A phenylalanine on one strand of the target, the regulatory protein GntR HTH from Eubacteriales, lay among leucine and isoleucine side chains in a site that extended across loops to a helix.

Target sequence: MQSGEVHLAKYMNIAADIADRIVRGEYQEGQKIFGRSTLAGKYNVSPETIRRALILLQEAGIVQVTPGVGVAVKSLDAAQKYLEDFGQRRVLQGLHEQLYDLVKKRDQLNEEISKLIEELMEHTLQVESRFNKIEEWKVLPESPLVGKYLSQLELCDQSRVLTIQRKDVGEIVNPTSKNVIEGGDIITIFGTLSASCKKGLVRV

Starting binder sequence: MDEFKFWLSLFGKEFLKFIKRDKNAKKAKEILKELKKSTDEDEMIRLLHELRRLFRGNPKAQRFVKYFFFLLFIYGQ

A model of the two together, with the target as the first chain:
Amino acid sequence: MQSGEVHLAKYMNIAADIADRIVRGEYQEGQKIFGRSTLAGKYNVSPETIRRALILLQEAGIVQVTPGVGVAVKSLDAAQKYLEDFGQRRVLQGLHEQLYDLVKKRDQLNEEISKLIEELMEHTLQVESRFNKIEEWKVLPESPLVGKYLSQLELCDQSRVLTIQRKDVGEIVNPTSKNVIEGGDIITIFGTLSASCKKGLVRV
Amino acid sequence: MDEFKFWLSLFGKEFLKFIKRDKNAKKAKEILKELKKSTDEDEMIRLLHELRRLFRGNPKAQRFVKYFFFLLFIYGQ
């Protein structure tokens, strides 16, 4: 849509221009307006477009179209009212254009927000190495971790144990640093384990 | 905690949009609602771990869950 311009059918704009010329005194009440072919040339449109415009003006009581005779101005008051109504339509269409443009901008901003959210997740997880992985490991009976406190694991590696799944006990959520690791435990680890801490652990 | 819930709400909306067609979408929405209400870190870890298990095989969903854990441990103290 062109900036500041209201898009109406061409014949509607021509009807409004003719009404405007009547109100401005170019044509007096009772005066004969140029015929269809002359107006088509003046506005650089088909005679059919002029016919449509003249129908609007006759329906509004502005002109009288007499077949074989011509077109005469009927009422200046009707022309003025027609222009007021036309102006209101232009205002409404302008408001619709503004709303459409704002909705488009809002949708673009929403897309940018979604993209930034994804970038933040990717970048943050790359920068914060201890948040790279969440993995489940089974502690084998021969693991050097058996019998050690979780605090000893945390000193060995930059990781956090989120849960311990233990047979006959169930799930220990957010275990304390004083919990002791047992053979057969399934530990859920947030972060990265060193190779030495993985000895005797099996990925589940 | 206020900061955790602010960011959780924002990133949670994007997560729910991403998993909208998943069979576990309703359960995920329920978990996020409970997470927003909770004041207990142990419960929050349990809820996030449940969310992780529901989407085990969905790498992008796992990325969101890891980020939710990150938000909890950075902003939930």

The binder's third and fourth helices covered the strands and loops, including that residue, Phe190, while its first and fourth met the target helix. Below, residues numbered up to 77 belong to the binder and those above 100 to the target. All structures and effects on binding were computed, and none was measured. Each variant was built on, and compared with, the best design so far, called the incumbent.

The first variant had alanine in place of Glu41, which formed a salt bridge with target Arg160, and isoleucine in place of Phe73, which lay against Arg160, Leu162 and Phe190. The modelled interface deteriorated. Ala41 had no lasting partner, and Ile73 kept Phe190 but exchanged its other neighbors for Phe131. Both replacements thus withdrew from Arg160, a possible cause.

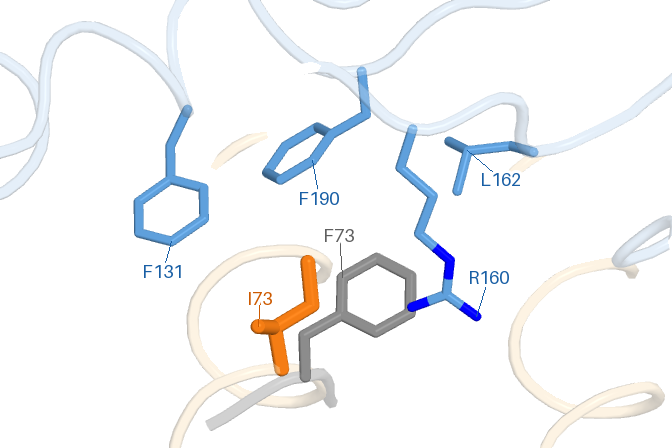
Isoleucine (orange) in place of binder Phe73 (gray), with target Phe131, Arg160, Leu162 and Phe190 (blue). Each close-up shows one of several predicted models, with close polar atoms joined by dashes; the description keeps to bonds found in a majority of the models.

Glycine in place of Phe11, whose ring rested on Ile117, Leu120 and Met121 of the target helix, was combined with histidine in place of Phe73. The pair was predicted to weaken binding greatly. Gly11 only grazed Ile117, and His73 met Phe131 alone. A polar ring probably suited the nonpolar strand surface poorly, although glycine may also have loosened the first helix.

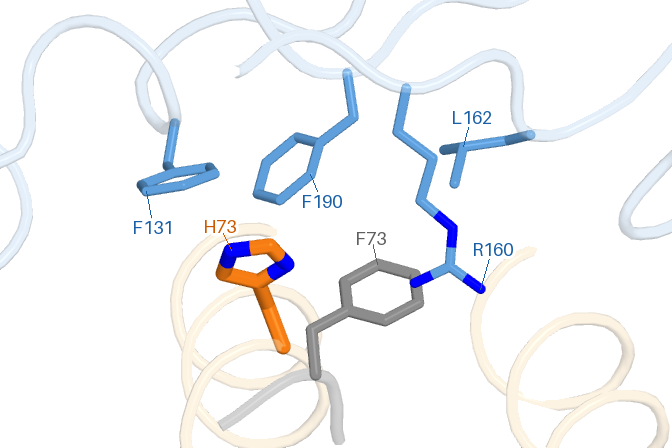
Histidine in place of Phe73, with target Phe131, Arg160, Leu162 and Phe190.

Alanine in place of Glu41, the partner of Arg160, was then tested alone. The modelled interaction got weaker. The binder shifted, and its Asp42 took over the salt bridge while giving up a hydrogen bond to Asn174. A neighboring acid was apparently an imperfect substitute, and this replacement could by itself account for the first variant's decline.

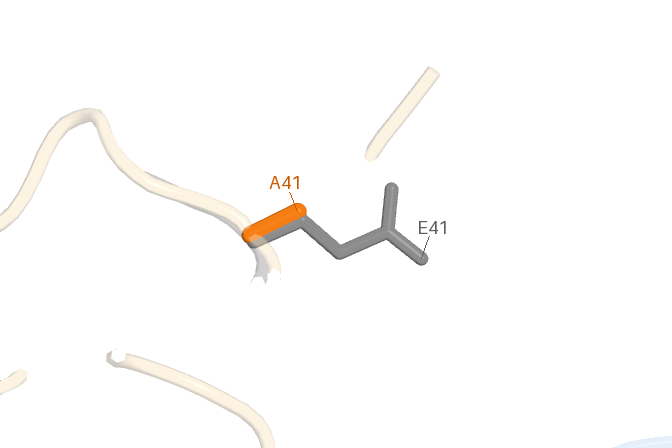
Alanine in place of Glu41, with the earlier binder laid onto the new pose and no target residue near enough to draw.

Another variant carried aspartate in place of Glu14, which hydrogen-bonded to Ser114 and touched Ile117, and tyrosine in place of Phe73, the ring against Leu162 and Phe190. Affinity was expected to be sharply reduced. No reliable binding arrangement emerged, so a shortened reach at position 14 and an ill-fitting hydroxyl at 73 both remained conjectures.

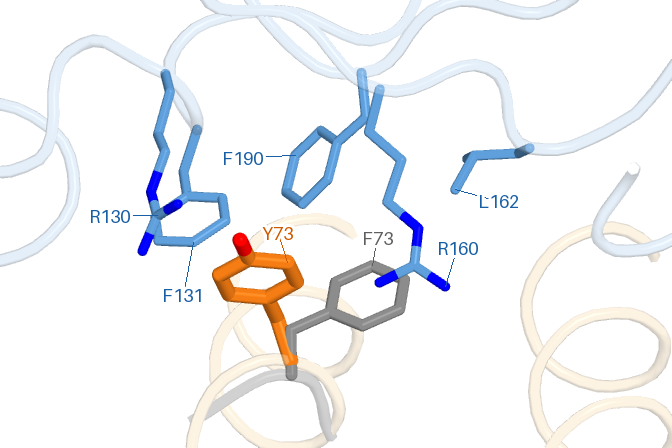
Tyrosine in place of Phe73, overlaid on the earlier pose near target Phe131, Arg160, Leu162 and Phe190.

Asparagine in place of Phe11 removed the ring that covered Ile117, Leu120 and Met121. Predicted binding was essentially unchanged. Asn11 merely brushed Ile117, while elsewhere His49 gained a hydrogen bond to Glu171 and some packing on the strands lapsed. The ring seemed dispensable, which cast more suspicion on His73 in the second variant without clearing glycine.

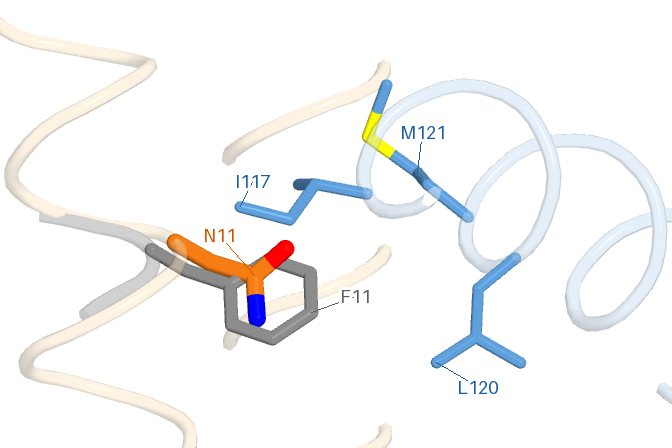
Asparagine in place of Phe11, with target Ile117, Leu120 and Met121.

Valine in place of Arg46, which leaned on Val173, accompanied lysine in place of Phe70, which sat against Thr124, Glu128 and Phe131. The modelled interface deteriorated severely, and the binder could not be placed with confidence. Putting a charge where an aromatic ring had packed was a plausible cause, but valine, a poor helix former, could have contributed.

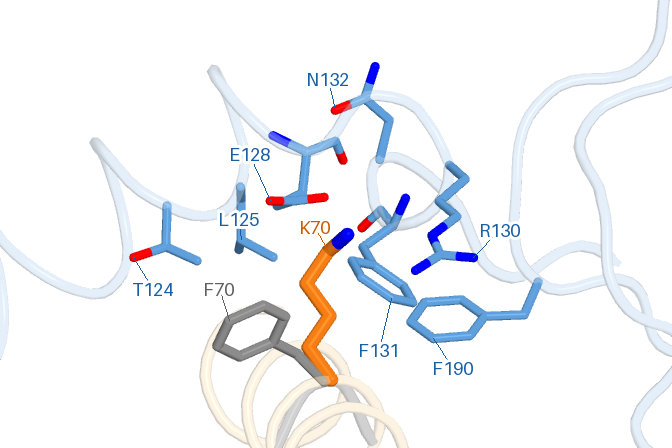
Lysine in place of Phe70, overlaid on the earlier pose near target Thr124, Glu128 and Phe131.

Next came leucine in place of His49, which contacted Thr163 and Thr188, and arginine in place of Lys66, which touched Leu125, Asn132, Lys133 and Ile134 and hydrogen-bonded to the Asn132 backbone. Together they were predicted to strengthen binding, and the variant became the incumbent. Arg66 kept the backbone bond and reached Phe190 instead of Leu125, while Leu49 lightly met Leu162 and the threonines. Glu41 gained a hydrogen bond to Asn174, although binder Arg53 and Arg56 lost their salt bridges. The broad guanidinium group or the less polar leucine may have fitted better; their effects were not separated.

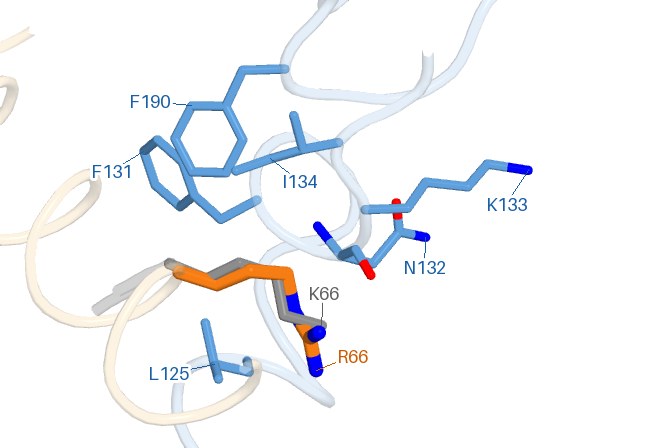
Arginine in place of Lys66, with target Leu125, Asn132, Lys133, Ile134 and Phe190.

Tyrosine in place of Arg52 altered a residue that packed against Ile134, hydrogen-bonded to its backbone and paired with Glu136. The modelled interaction stayed about as strong, and the incumbent was retained. Tyr52 preserved both interactions with Ile134, and binder Arg53 picked up Glu136, which probably offset the missing charge.

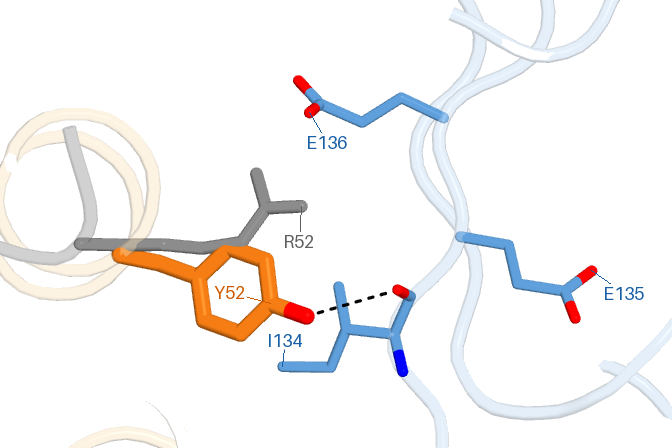
Tyrosine in place of Arg52, with target Ile134, Glu135 and Glu136.

Glutamate in place of Lys17, a hydrogen-bond partner of Ser114, was paired with valine in place of Ile74, which by then only skimmed Arg130 and Phe131. Little change in affinity was expected. Glu17 made no persistent contact and Val74 still grazed Phe131, suggesting that both positions were peripheral.

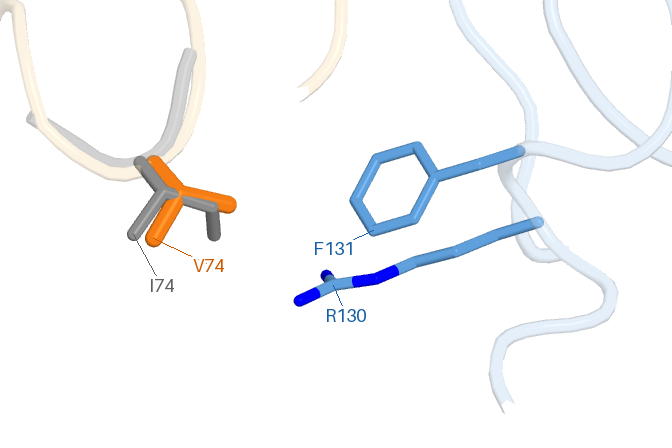
Valine in place of Ile74, with target Arg130 and Phe131.

A further variant had glutamate in place of Asp42, which hydrogen-bonded to Asn174, and arginine in place of Lys60, which paired with Glu118. The modelled interface held level. Arg60 kept the salt bridge, and Glu42 lay against Val173 and Asn174, though neither it nor Glu41 now hydrogen-bonded to the latter. New packing may have balanced the lost bonds.

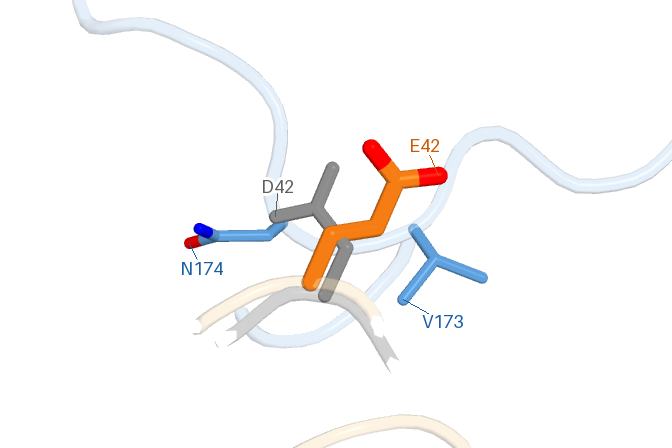
Glutamate in place of Asp42, with target Val173 and Asn174.

Glutamate in place of Lys33 reversed a charge on the second helix, at a position with no stable target contact. The replacement was predicted to leave binding much as it was. Glu33 likewise found no partner, presumably being too distant to matter.

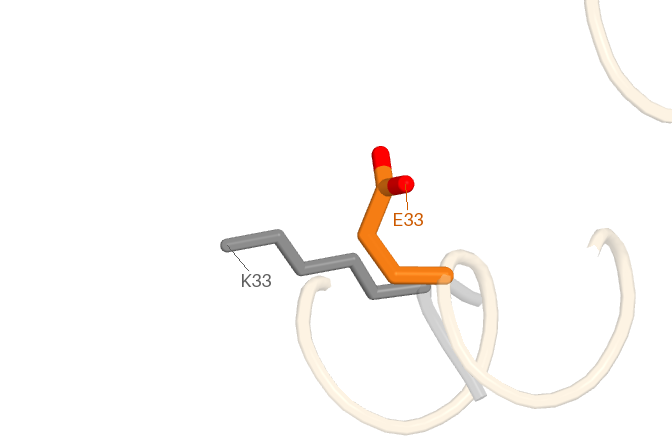
Glutamate in place of Lys33, with no target residue near enough to draw.

Arginine in place of Ile45, which nestled against Leu162, Val173 and Asn174, came with methionine in place of Phe73, another neighbor of Leu162. The modelled interaction got far weaker, with no dependable placement of the binder. A long cation on a largely nonpolar patch near target Arg160 could have been responsible, as could loss of the rigid ring.

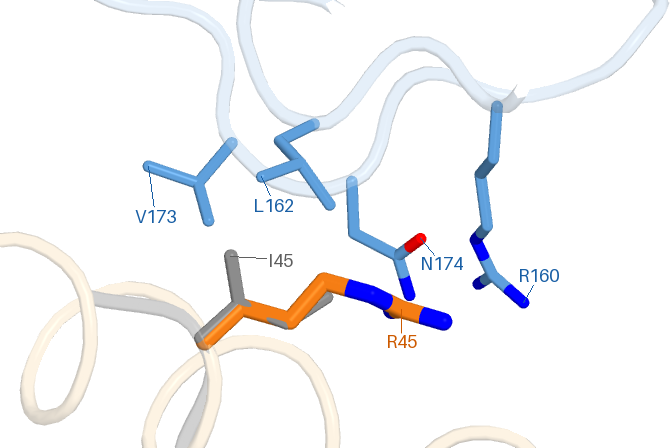
Arginine in place of Ile45, overlaid on the earlier pose near target Arg160, Leu162, Val173 and Asn174.

Lysine in place of Arg52, the partner of Ile134 and Glu136, was tested with glutamine in place of Phe69, which covered Ile134, Leu162 and Phe190. A large reduction in affinity was expected. The binder moved, breaking the salt bridge between Glu41 and Arg160, and Lys52 retained only its packing on Ile134. Gln69 hydrogen-bonded to the Ile134 backbone but left Leu162 and Phe190, so a polar bond seemingly could not compensate for the combined losses.

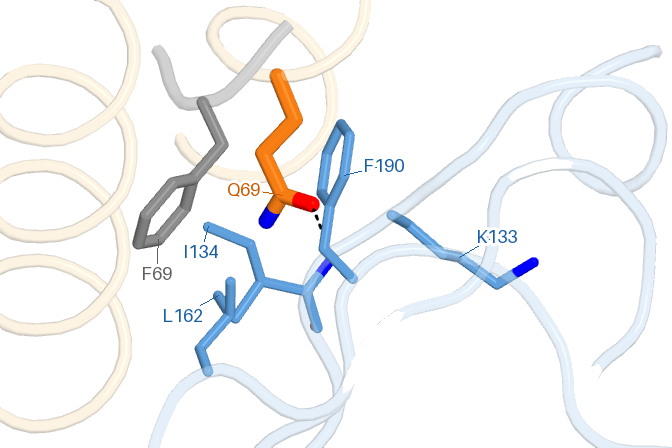
Glutamine in place of Phe69, with target Lys133, Ile134, Leu162 and Phe190.

Tyrosine in place of Phe11 added a hydroxyl to the ring beside Ile117, Leu120 and Met121. The modelled interface was neither appreciably better nor worse. Tyr11 kept only Ile117, again implying that extensive packing here was unnecessary.

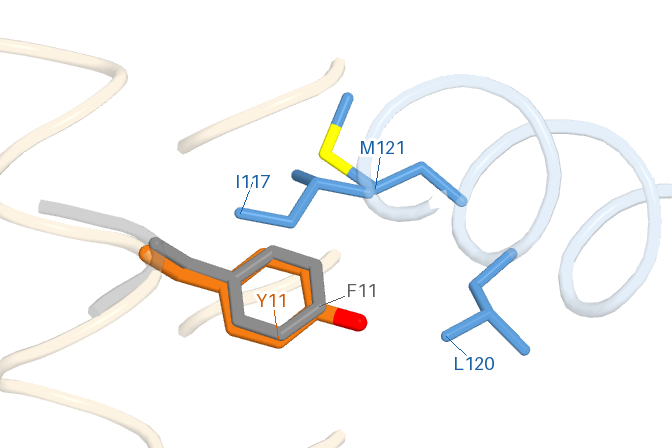
Tyrosine in place of Phe11, with target Ile117, Leu120 and Met121.

Serine in place of Asp42, the hydrogen-bond partner of Asn174, was joined by tryptophan in place of Phe64, which rested on Met121. The modelled interaction got stronger, and both replacements passed into the incumbent. Ser42 maintained the hydrogen bond without a charge, and Trp64 spanned Ile117 as well as Met121, although Lys60 lost its salt bridge to Glu118. Wider coverage of the target helix was a reasonable explanation, but serine may have shared the credit.

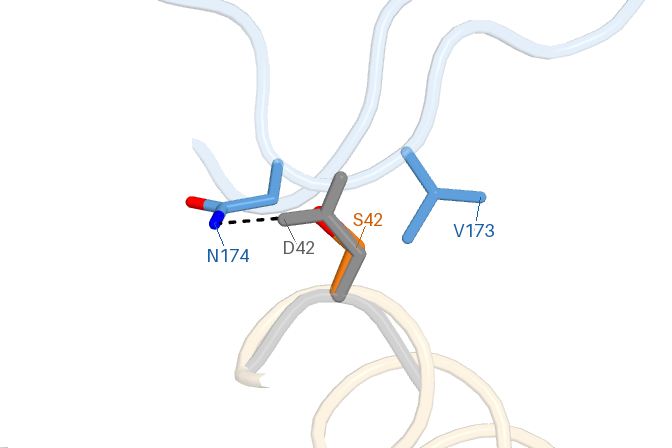
Serine in place of Asp42, with target Val173 and Asn174.

Alanine in place of Arg52, which engaged Ile134 and Glu136, was combined with arginine in place of Phe70, then lying on Thr124 and Phe131. This variant was predicted to weaken binding. Ala52 lost steady contact with the target, while Arg70 kept Thr124 and formed a salt bridge with Glu128 but left Phe131. The new ion pair apparently did not repay what the two positions had surrendered.

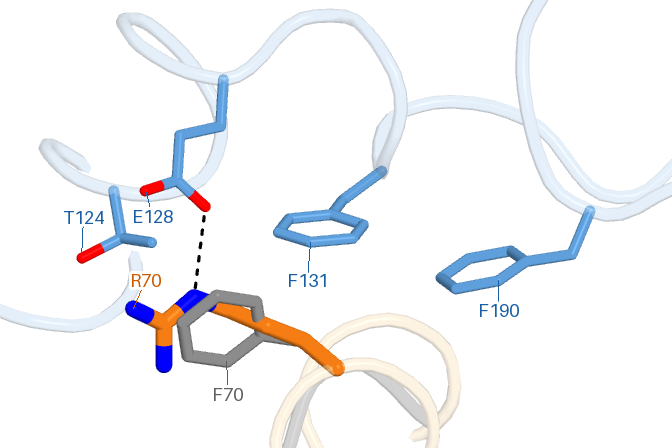
Arginine in place of Phe70, with target Thr124, Glu128, Phe131 and Phe190.

Asparagine in place of Phe11, whose ring now touched Ile117 and Leu120, was tried on the updated incumbent. The modelled interface improved, and the replacement was carried forward. Asn11 made only glancing contact with Ile117 and Met121, but Lys60 regained Glu118 and binder Arg63 settled against Glu122. Since the same replacement had earlier been neutral, a smaller residue may have left room for Trp64, which also faced this part of the target helix. The contacts did not establish this.

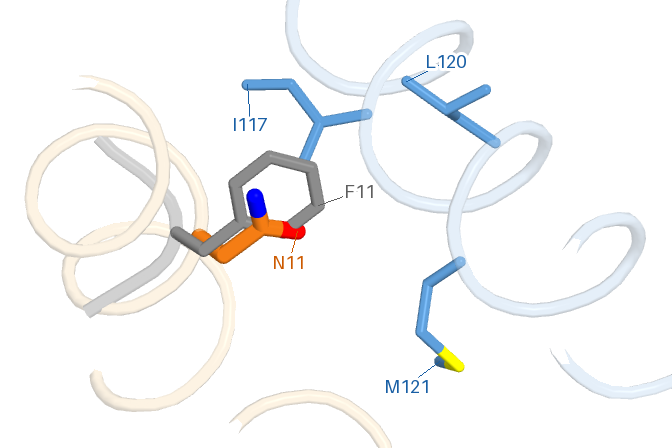
Asparagine in place of Phe11, with target Ile117, Leu120 and Met121.

Lysine in place of Glu41, which bound Arg160 and Asn174, was tested with phenylalanine in place of Arg66, which lay along Asn132 to Ile134 and hydrogen-bonded to Asn132. The combination was expected to reduce affinity. Lys41 scarcely reached Asn174, and Phe66 kept the packing and added Phe190 but lost the hydrogen bonds. Reversing the charge opposite Arg160 was probably unfavorable, consistent with the alanine result, though the cost of Phe66 was not isolated.

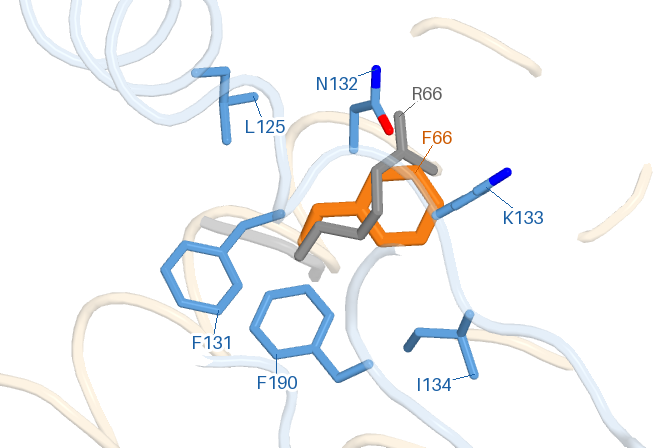
Phenylalanine in place of Arg66, with target Asn132, Lys133, Ile134 and Phe190.

The best design overall carried Asn11, Ser42, Leu49, Trp64 and Arg66. Its interface was modelled with confidence, and it was predicted to bind far more strongly than the starting design.

Final binder sequence: MDEFKFWLSLNGKEFLKFIKRDKNAKKAKEILKELKKSTDESEMIRLLLELRRLFRGNPKAQRWVRYFFFLLFIYGQ

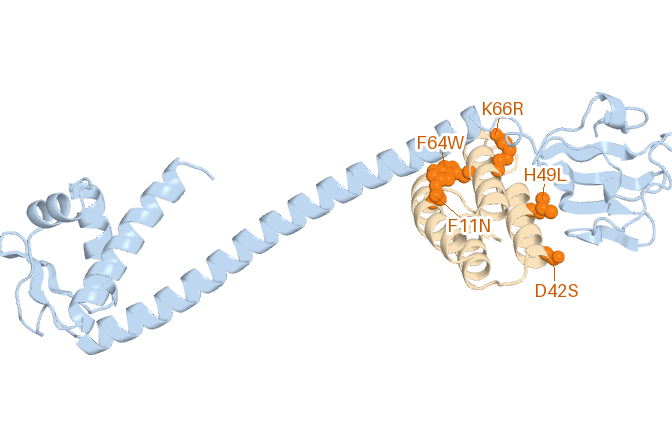
The final complex, with the target in pale blue, the binder in pale orange and side chains that differ from the start as orange spheres.

Taken together, the predictions favored a nonpolar binder core: Ile45, Phe69 and Phe73 over target Leu162 and its neighbors, including Phe190, and Phe70 against Thr124 and Phe131. Every variant that altered one of these fared worse, though each also carried a second replacement. Around the core, they favored glutamate at 41 opposite Arg160, arginine at 66 hydrogen-bonding to Asn132, and a side chain at 52, arginine or tyrosine, able to reach the Ile134 backbone. Leucine at 49 and serine at 42 each belonged to a beneficial pair. Against the target helix, the preferred combination was a large aromatic residue at 64 with a small polar one at 11, whereas positions 17, 33 and 74 tolerated the changes tried. The predictions argued against polar or charged residues in the core, against removing or reversing the charge at 41, and against dismissing a replacement that had been neutral before its neighbors changed.